# Nanobody substitutions against an HTH arsR-type domain-containing protein

Target, an HTH arsR-type domain-containing protein: MVGTNARVAELAASLKLLGDPTRLTLLSYLKQKELCVCELVDALNVSQPAISQHLKKLRLAGIVQERKQGTWVYYSLNQQLPDYVSVILKALPDQQLPSCDNPNCCK

Starting nanobody, numbered sequentially along the chain: EVQLVESGGGLVQTGDSLRLSCAASGSTSGIIVMAWFRQAPGKQRELVARVPVFANPQYADFAKVRFTISRDTAKQTVYLQMSSLRPEDTAVYYCAVLRNLDEYWGQGTQVTVSS

Folding the sequences together gives this model.
């Protein structure tokens, strides 16, 4: 049945969005508080372009939201998440929140 | 590869309604979200509304009351019904799709609301 196969493919694609260690790690931080890109780069020790690409996919999917203040961009979890996402986020460990020592980092 | 064909833009008067359509064609299995964004002159592109395939539609604050997003799964088409249009809604409206982690964007359709 085309509808059934389409639904399974849609769910599989949705799960692939979360099936990345970097994206899951980003979400483990963001479920705790709003963070800027600089803080996430420092916490994950991954290049800023890579972090930005991951955040862009999560933002387009509606999992994270963006807030701009001056030259700084902050990310947080969207308030309206699908149930399957919420369950996965509950399984993620809490992270020690980053302390950004870079003088050019937000705050 | 996904191709997006937008339609329904145009010039309208304050208070009018307008319905935008975006049909996705090509390899459309695995779409996880369809969305509308807009970009007014001199401003950054901003979300209007999105419909994730496994969640209720999500709206920007300015759109919550006046705009409705809907999806026709059989046609792989997303609609944006805009009512009570105001000059501030003047922008290029872009359709966006996320499929298997790839972003696809339409060319945009102009909406102009005159007083």
């Amino acid at each position: 049945m085309v509808g059934t196969n389409a639904r399974v493919a849609e769910l599989a694609a949705s799960l692939k969005l979360l099936g990345d260690p970097t994206r899951l790690t980003l979400l483990s931080y963001l479920k705790q508080k709003e963070l800027c890109v600089c803080e996430l780069v420092d916490a994950l020790n991954v290049s800023q372009p890579a972090i930005s690409q991951h955040l862009k996919k999560l933002r387009l999917a509606g999992i994270v939201q963006e807030r701009k203040q001056g030259t700084w961009v902050y990310y947080s979890l969207n308030q309206q998440l699908p149930d399957y996402v919420s369950v996965i986020l509950k399984a993620l460990p809490d992270q020690q929140l980053p302390s950004c020592d870079n003088p050019n980092c937000c705050k | 590869e996904v191709q997006l064909v937008e339609s329904g833009g145009g010039l309208v008067q304050t208070g009018d309604s307008l319905r935008l359509s975006c049909a996705a064609s090509g390899s459309t299995s695995g779409i996880i979200v369809m969305a509308w964004f807009r970009q007014a002159p001199g401003k950054q592109r901003e979300l209007v509304a999105r419909v994730p395939v496994f969640a209720n539609p999500q709206y920007a604050d300015f759109a919550k009351v006046r705009f409705t997003i809907s999806r026709d799964t059989a046609k792989q088409t997303v609609y944006l019904q805009m009512s009570s249009l105001r000059p501030e809604d003047t922008a290029v409206y872009y359709c966006a799709v996320l499929r298997n982690l790839d972003e696809y964007w339409g060319q945009g359709t102009q909406v102009t609301v005159s007083s």

All structures and binding effects here are computed estimates that experiments would have to confirm.

## A55I

Would A55I, in CDR2, make a stronger or weaker binder? Stronger, by prediction. Alanine reaches only the target's P82, while isoleucine also lies against Q80 and L81. The broader contact with this loop may explain the gain, and the variant becomes the parent sequence.

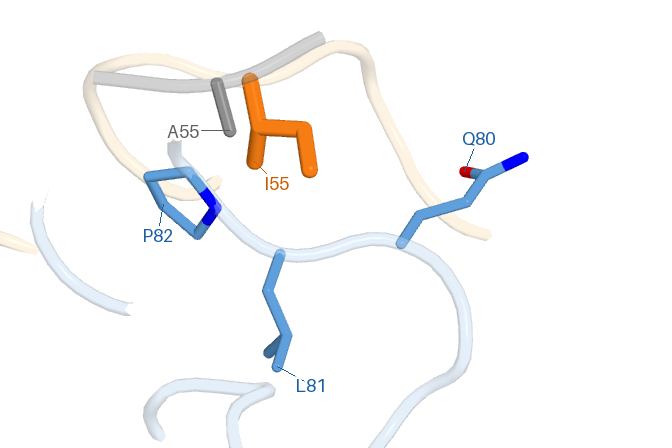
A55I beside target Q80, L81 and P82, with the old side chain gray, the new one orange and target residues blue. Only one of the repeated predictions is pictured each time, with dashes for its possible hydrogen bonds; the text counts only contacts that most of the models share.

## R50E+F54D

Gain, loss or no change from R50E+F54D in CDR2? No real change is predicted. Binder R50 hydrogen-bonds to the backbone of target R59 and L60, whereas glutamate forms a salt bridge with R59. Aspartate at 54 gives up the ring's contacts with target E10 and L11, but pairs with R7 and hydrogen-bonds to Y84. The new polar interactions may offset the losses. Neither substitution is kept.

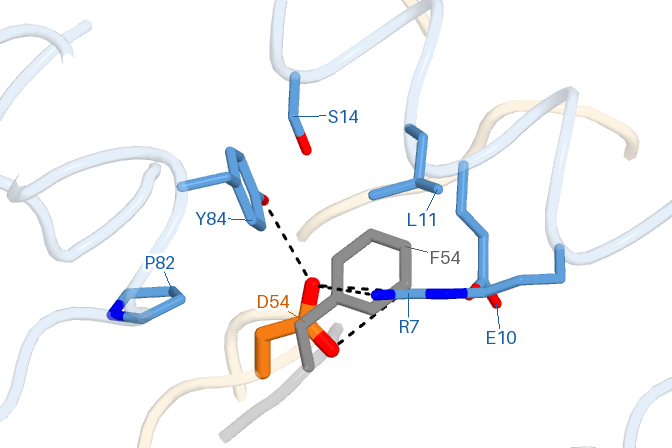
F54D with target R7, E10, L11, P82 and Y84.

## V53A+L98M

What is the expected binding outcome of V53A+L98M? Probably improved binding. In CDR2, alanine keeps valine's contact with target E10, and its backbone hydrogen-bonds to R7. In CDR3, the flexible methionine touches target K57 and L60, where leucine touches L60 and A61. This step cannot separate their effects, and both join the parent sequence.

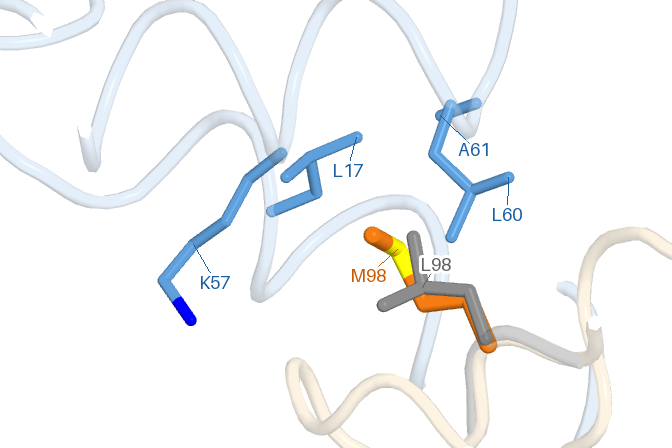
L98M with target K57, L60 and A61.

## G30L

Which way does G30L, in CDR1, move binding? Downward, in the model. Glycine only grazes target A9, E10 and A13. Leucine settles against A9 and A13, but binder A53 loses contact with E10, suggesting that the added bulk displaces the neighboring loop. G30 stays.

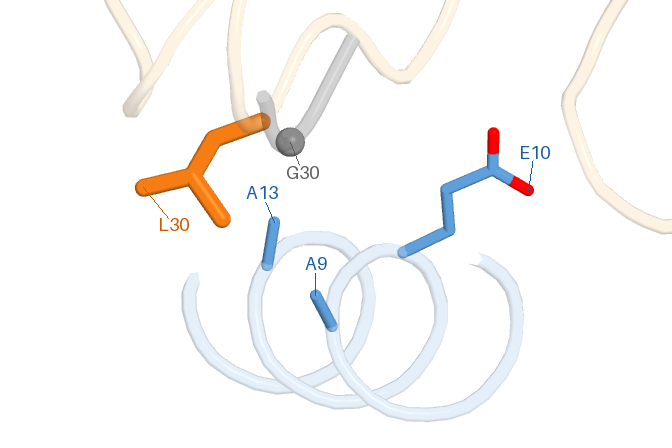
G30L with target A9, E10 and A13.

## A53R

Would A53R, in CDR2, strengthen or weaken binding? It is predicted to weaken it. Arginine gains a salt bridge with target E10, but brings positive charge close to target R7 and loses alanine's backbone hydrogen bond there. These costs seem to outweigh the new pairing, and A53 remains.

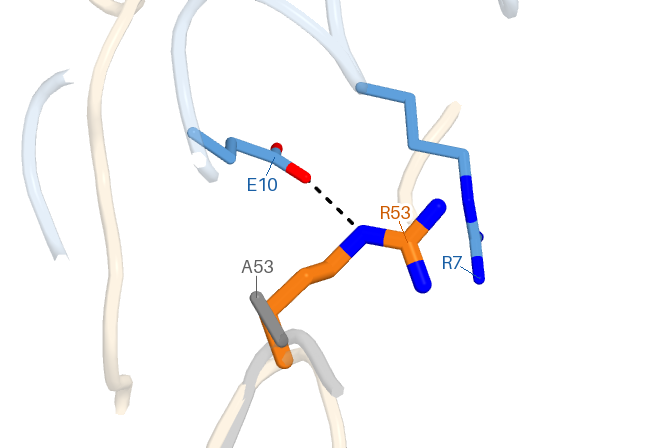
A53R with target R7 and E10.

## R50D+P52F

Gain, loss or no change from R50D+P52F in CDR2? A large predicted loss. In the parent sequence, R50 bonds to the backbone of target R59 and L60, and P52 just brushes A61. The variant cannot be placed reliably on the target, so its contacts offer no explanation and neither substitution can be singled out. Both are dropped.

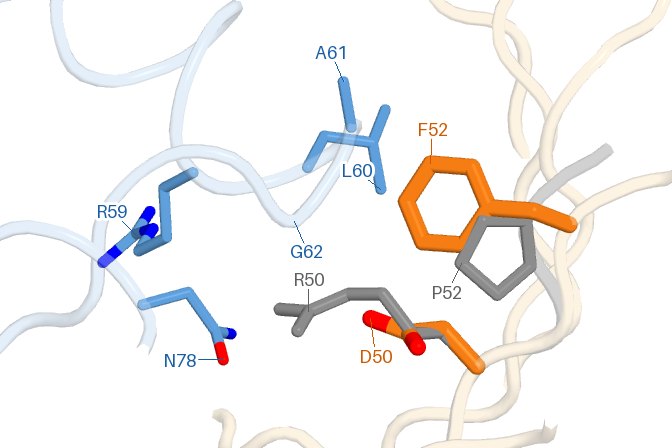
R50D+P52F laid onto the earlier design's pose, near target R59, L60, A61 and G62.

## R50Q

What is expected of R50Q, in CDR2? Probably diminished binding. Glutamine keeps the hydrogen bond to the backbone of target R59, but loses arginine's bond to L60 and its contact with G62. The shorter, neutral side chain also lacks the salt bridge that glutamate makes, which may leave those losses uncompensated. R50 is retained.

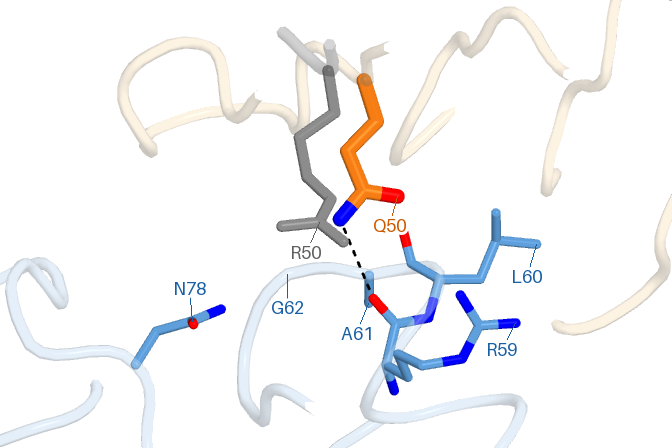
R50Q with target R59, L60, A61 and G62.

## L101K

In which direction does L101K, in CDR3, shift binding? Sharply downward, by prediction. Leucine rests against target K16 and L17, with its backbone bonded to K57. The lysine variant has no dependable modelled position, though putting positive charge into a hydrophobic contact flanked by lysines is a plausible cause. L101 stays.

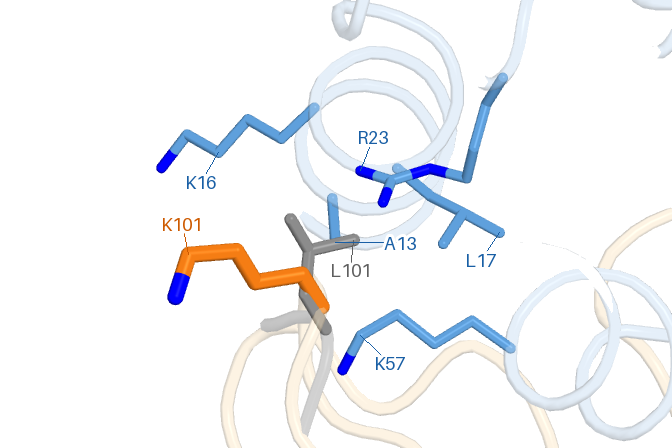
L101K with target K16, L17, R23 and K57.

## F54S

Would F54S, in CDR2, give a stronger or weaker binder? Much weaker, the model suggests. Phenylalanine nestles among target R7, E10, L11, P82 and Y84, while serine merely skims P82. It apparently replaces neither the ring's buried surface nor the polar bonds available to aspartate, and is discarded.

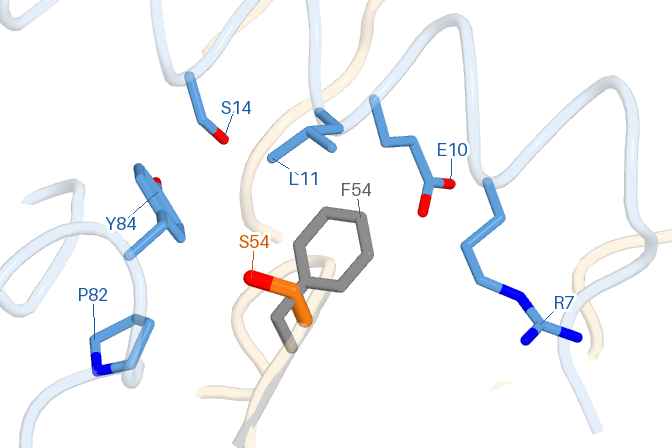
F54S with target R7, E10, L11, P82 and Y84.

## F54G

Gain, loss or no change from F54G? A large computed loss. Without the ring, this CDR2 position makes no lasting contact with the target. Binder A53 also loses its bond to target R7, and binder I55 leaves Q80 and L81, suggesting that phenylalanine seats the surrounding loop. The parent sequence stands.

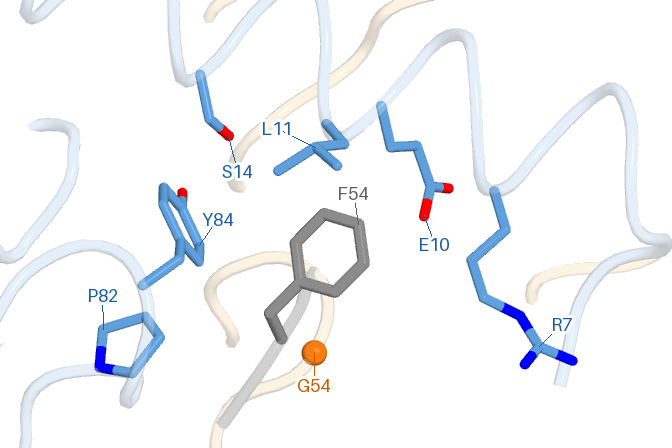
F54G with target R7, E10, L11, P82 and Y84.

## F54Y

What binding outcome is expected from F54Y? Probably greatly diminished binding. Tyrosine still touches target E10 and L11 and hydrogen-bonds to the backbone of R7 and L11, but loses P82 and Y84. Binder A53 and I55 lose the same contacts as with glycine. Accommodating the hydroxyl may pull the ring and CDR2 out of place, and F54 is kept.

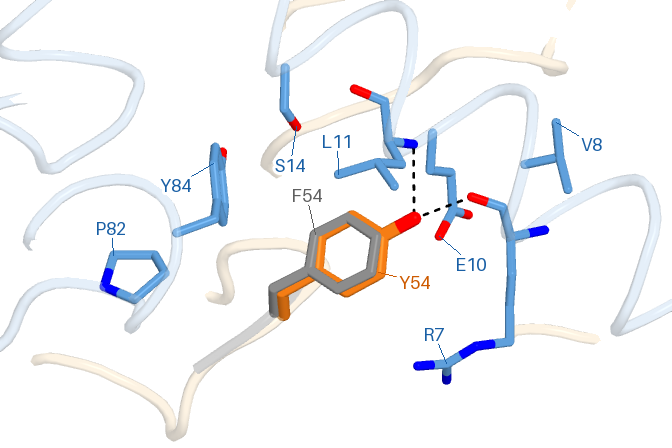
F54Y with target R7, E10, L11, P82 and Y84.

## E103F

Which way does binding go with E103F, in CDR3? Steeply downward, in the prediction. Glutamate lies along target K56 and L60 and forms a salt bridge with K56. Phenylalanine touches only L60, and binder V33 and Q44 lose their contacts with target L60 and K68, respectively. The rigid ring may fit badly enough to shift the binder. It is not adopted.

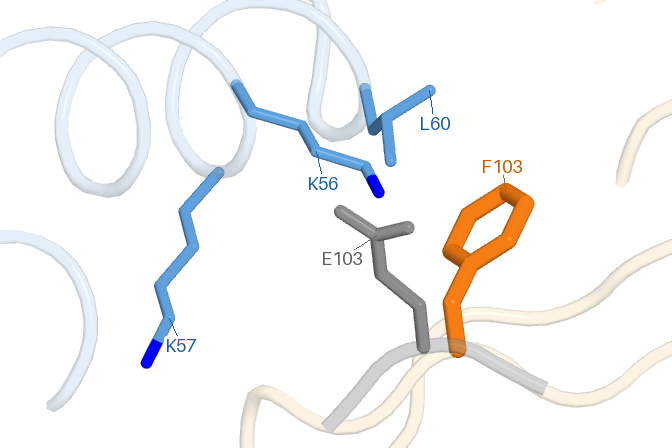
E103F with target K56, K57 and L60.

## E103I

Would E103I make the binder stronger or weaker? Stronger, as modelled. Isoleucine also gives up the salt bridge, but stays against both target K56 and L60, and binder I32 regains contact with target L17. This CDR3 position therefore seems to depend more on shape than on charge. I103 enters the parent sequence.

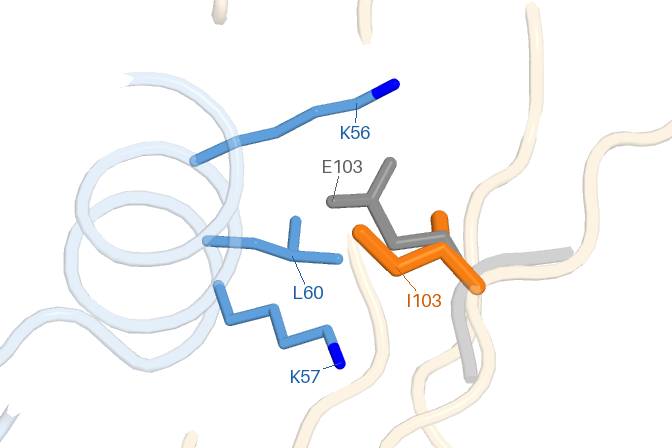
E103I with target K56, K57 and L60.

## I55G

Gain, loss or no change from I55G in CDR2? A predicted gain. Isoleucine's contacts with target Q80, L81 and P82 shrink to a faint touch on P82, while binder Q58 gains a hydrogen bond to target N78. Glycine may let the loop settle differently, although the contacts do not fully explain why both enlarging and removing this side chain help. G55 is carried forward.

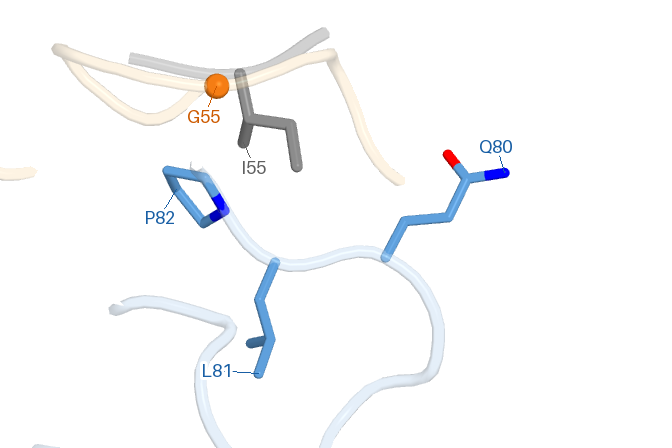
I55G with target Q80, L81 and P82.

## F54H

What is the expected effect of F54H, in CDR2? Probably diminished binding. Histidine keeps phenylalanine's contacts with target E10, L11 and Y84. Like tyrosine, however, it bonds to the backbone of R7 and L11, while binder A53 loses its own bond to R7. A polar ring again seems to seat the loop less well, so F54 remains.

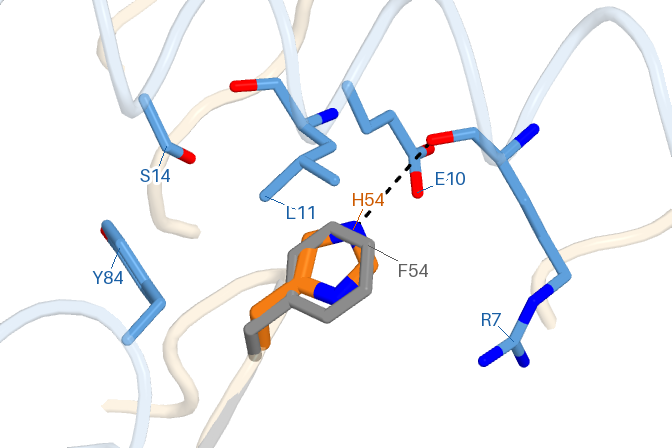
F54H with target R7, E10, L11 and Y84.

## M98L

Does M98L, in CDR3, move binding up or down? Neither, by prediction. Leucine keeps methionine's contact with target L60 and loses K57, while the backbone of binder L101 gains a bond to K57. This hints that V53A matters more in the earlier pair, though the surrounding sequence now differs. M98 stays.

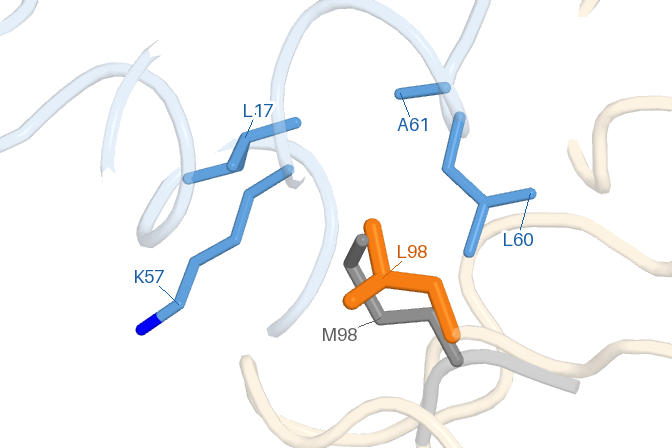
M98L with target K57, L60 and A61.

## I32V

Would I32V, in CDR1, give a stronger or weaker binder? Neither; predicted binding is comparable to before. The shorter valine still meets target A13 and S14 but no longer reaches L17, so that contact appears to add little. The parent sequence keeps I32.

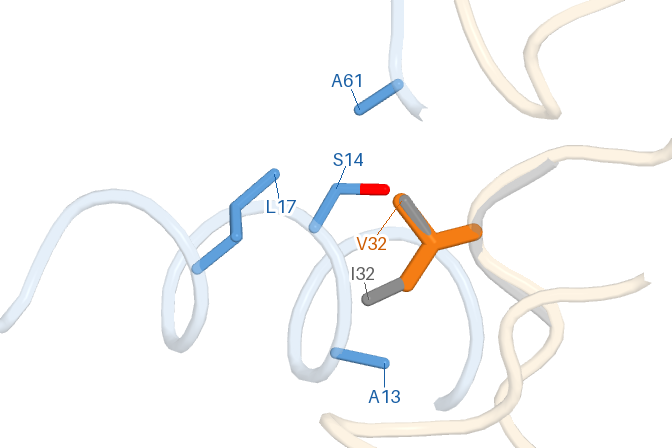
I32V with target A13, S14 and L17.

## The final design

The best design overall carries V53A+A55G+L98M+E103I. Its interface is modelled with confidence, and it is predicted to bind far better than the starting nanobody.

Final sequence: EVQLVESGGGLVQTGDSLRLSCAASGSTSGIIVMAWFRQAPGKQRELVARVPAFGNPQYADFAKVRFTISRDTAKQTVYLQMSSLRPEDTAVYYCAVMRNLDIYWGQGTQVTVSS

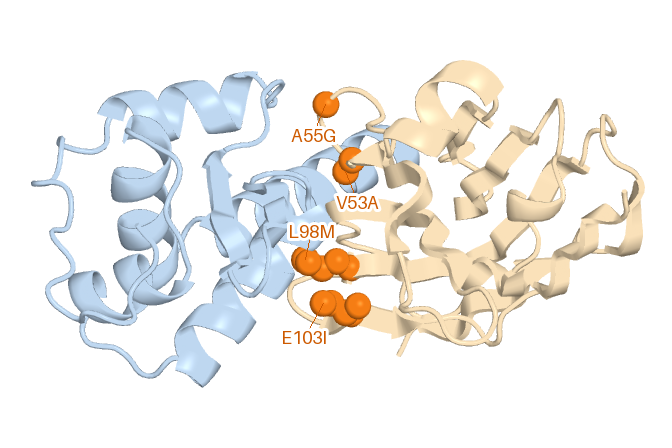
The whole final complex, with the target pale blue, the binder pale orange and side chains that differ from the start as orange spheres.

## What this target wants from a binder

The predictions favor phenylalanine at binder position 54, against target R7, E10, L11 and Y84, flanked by a small alanine at 53 and glycine at 55. They favor arginine at 50 for bonding to the backbone of target R59 and L60, although the acidic pair R50E+F54D does comparably. Binder Q58 and framework R71 add polar links, the former to target N78 and Q80 and the latter to E10.

Around target L60, the favored side chains are aliphatic: methionine or leucine at binder position 98 and isoleucine at 103, alongside the untested V33 and F37. Leucine at 101 suits target L17, and either isoleucine or valine at 32 suits target A13 and S14.

The predictions argue against serine, glycine or a polar ring at 54, glutamine at 50, bulk at 30 and phenylalanine at 103. They also disfavor positive charge at 53 and 101, where the target already presents basic residues.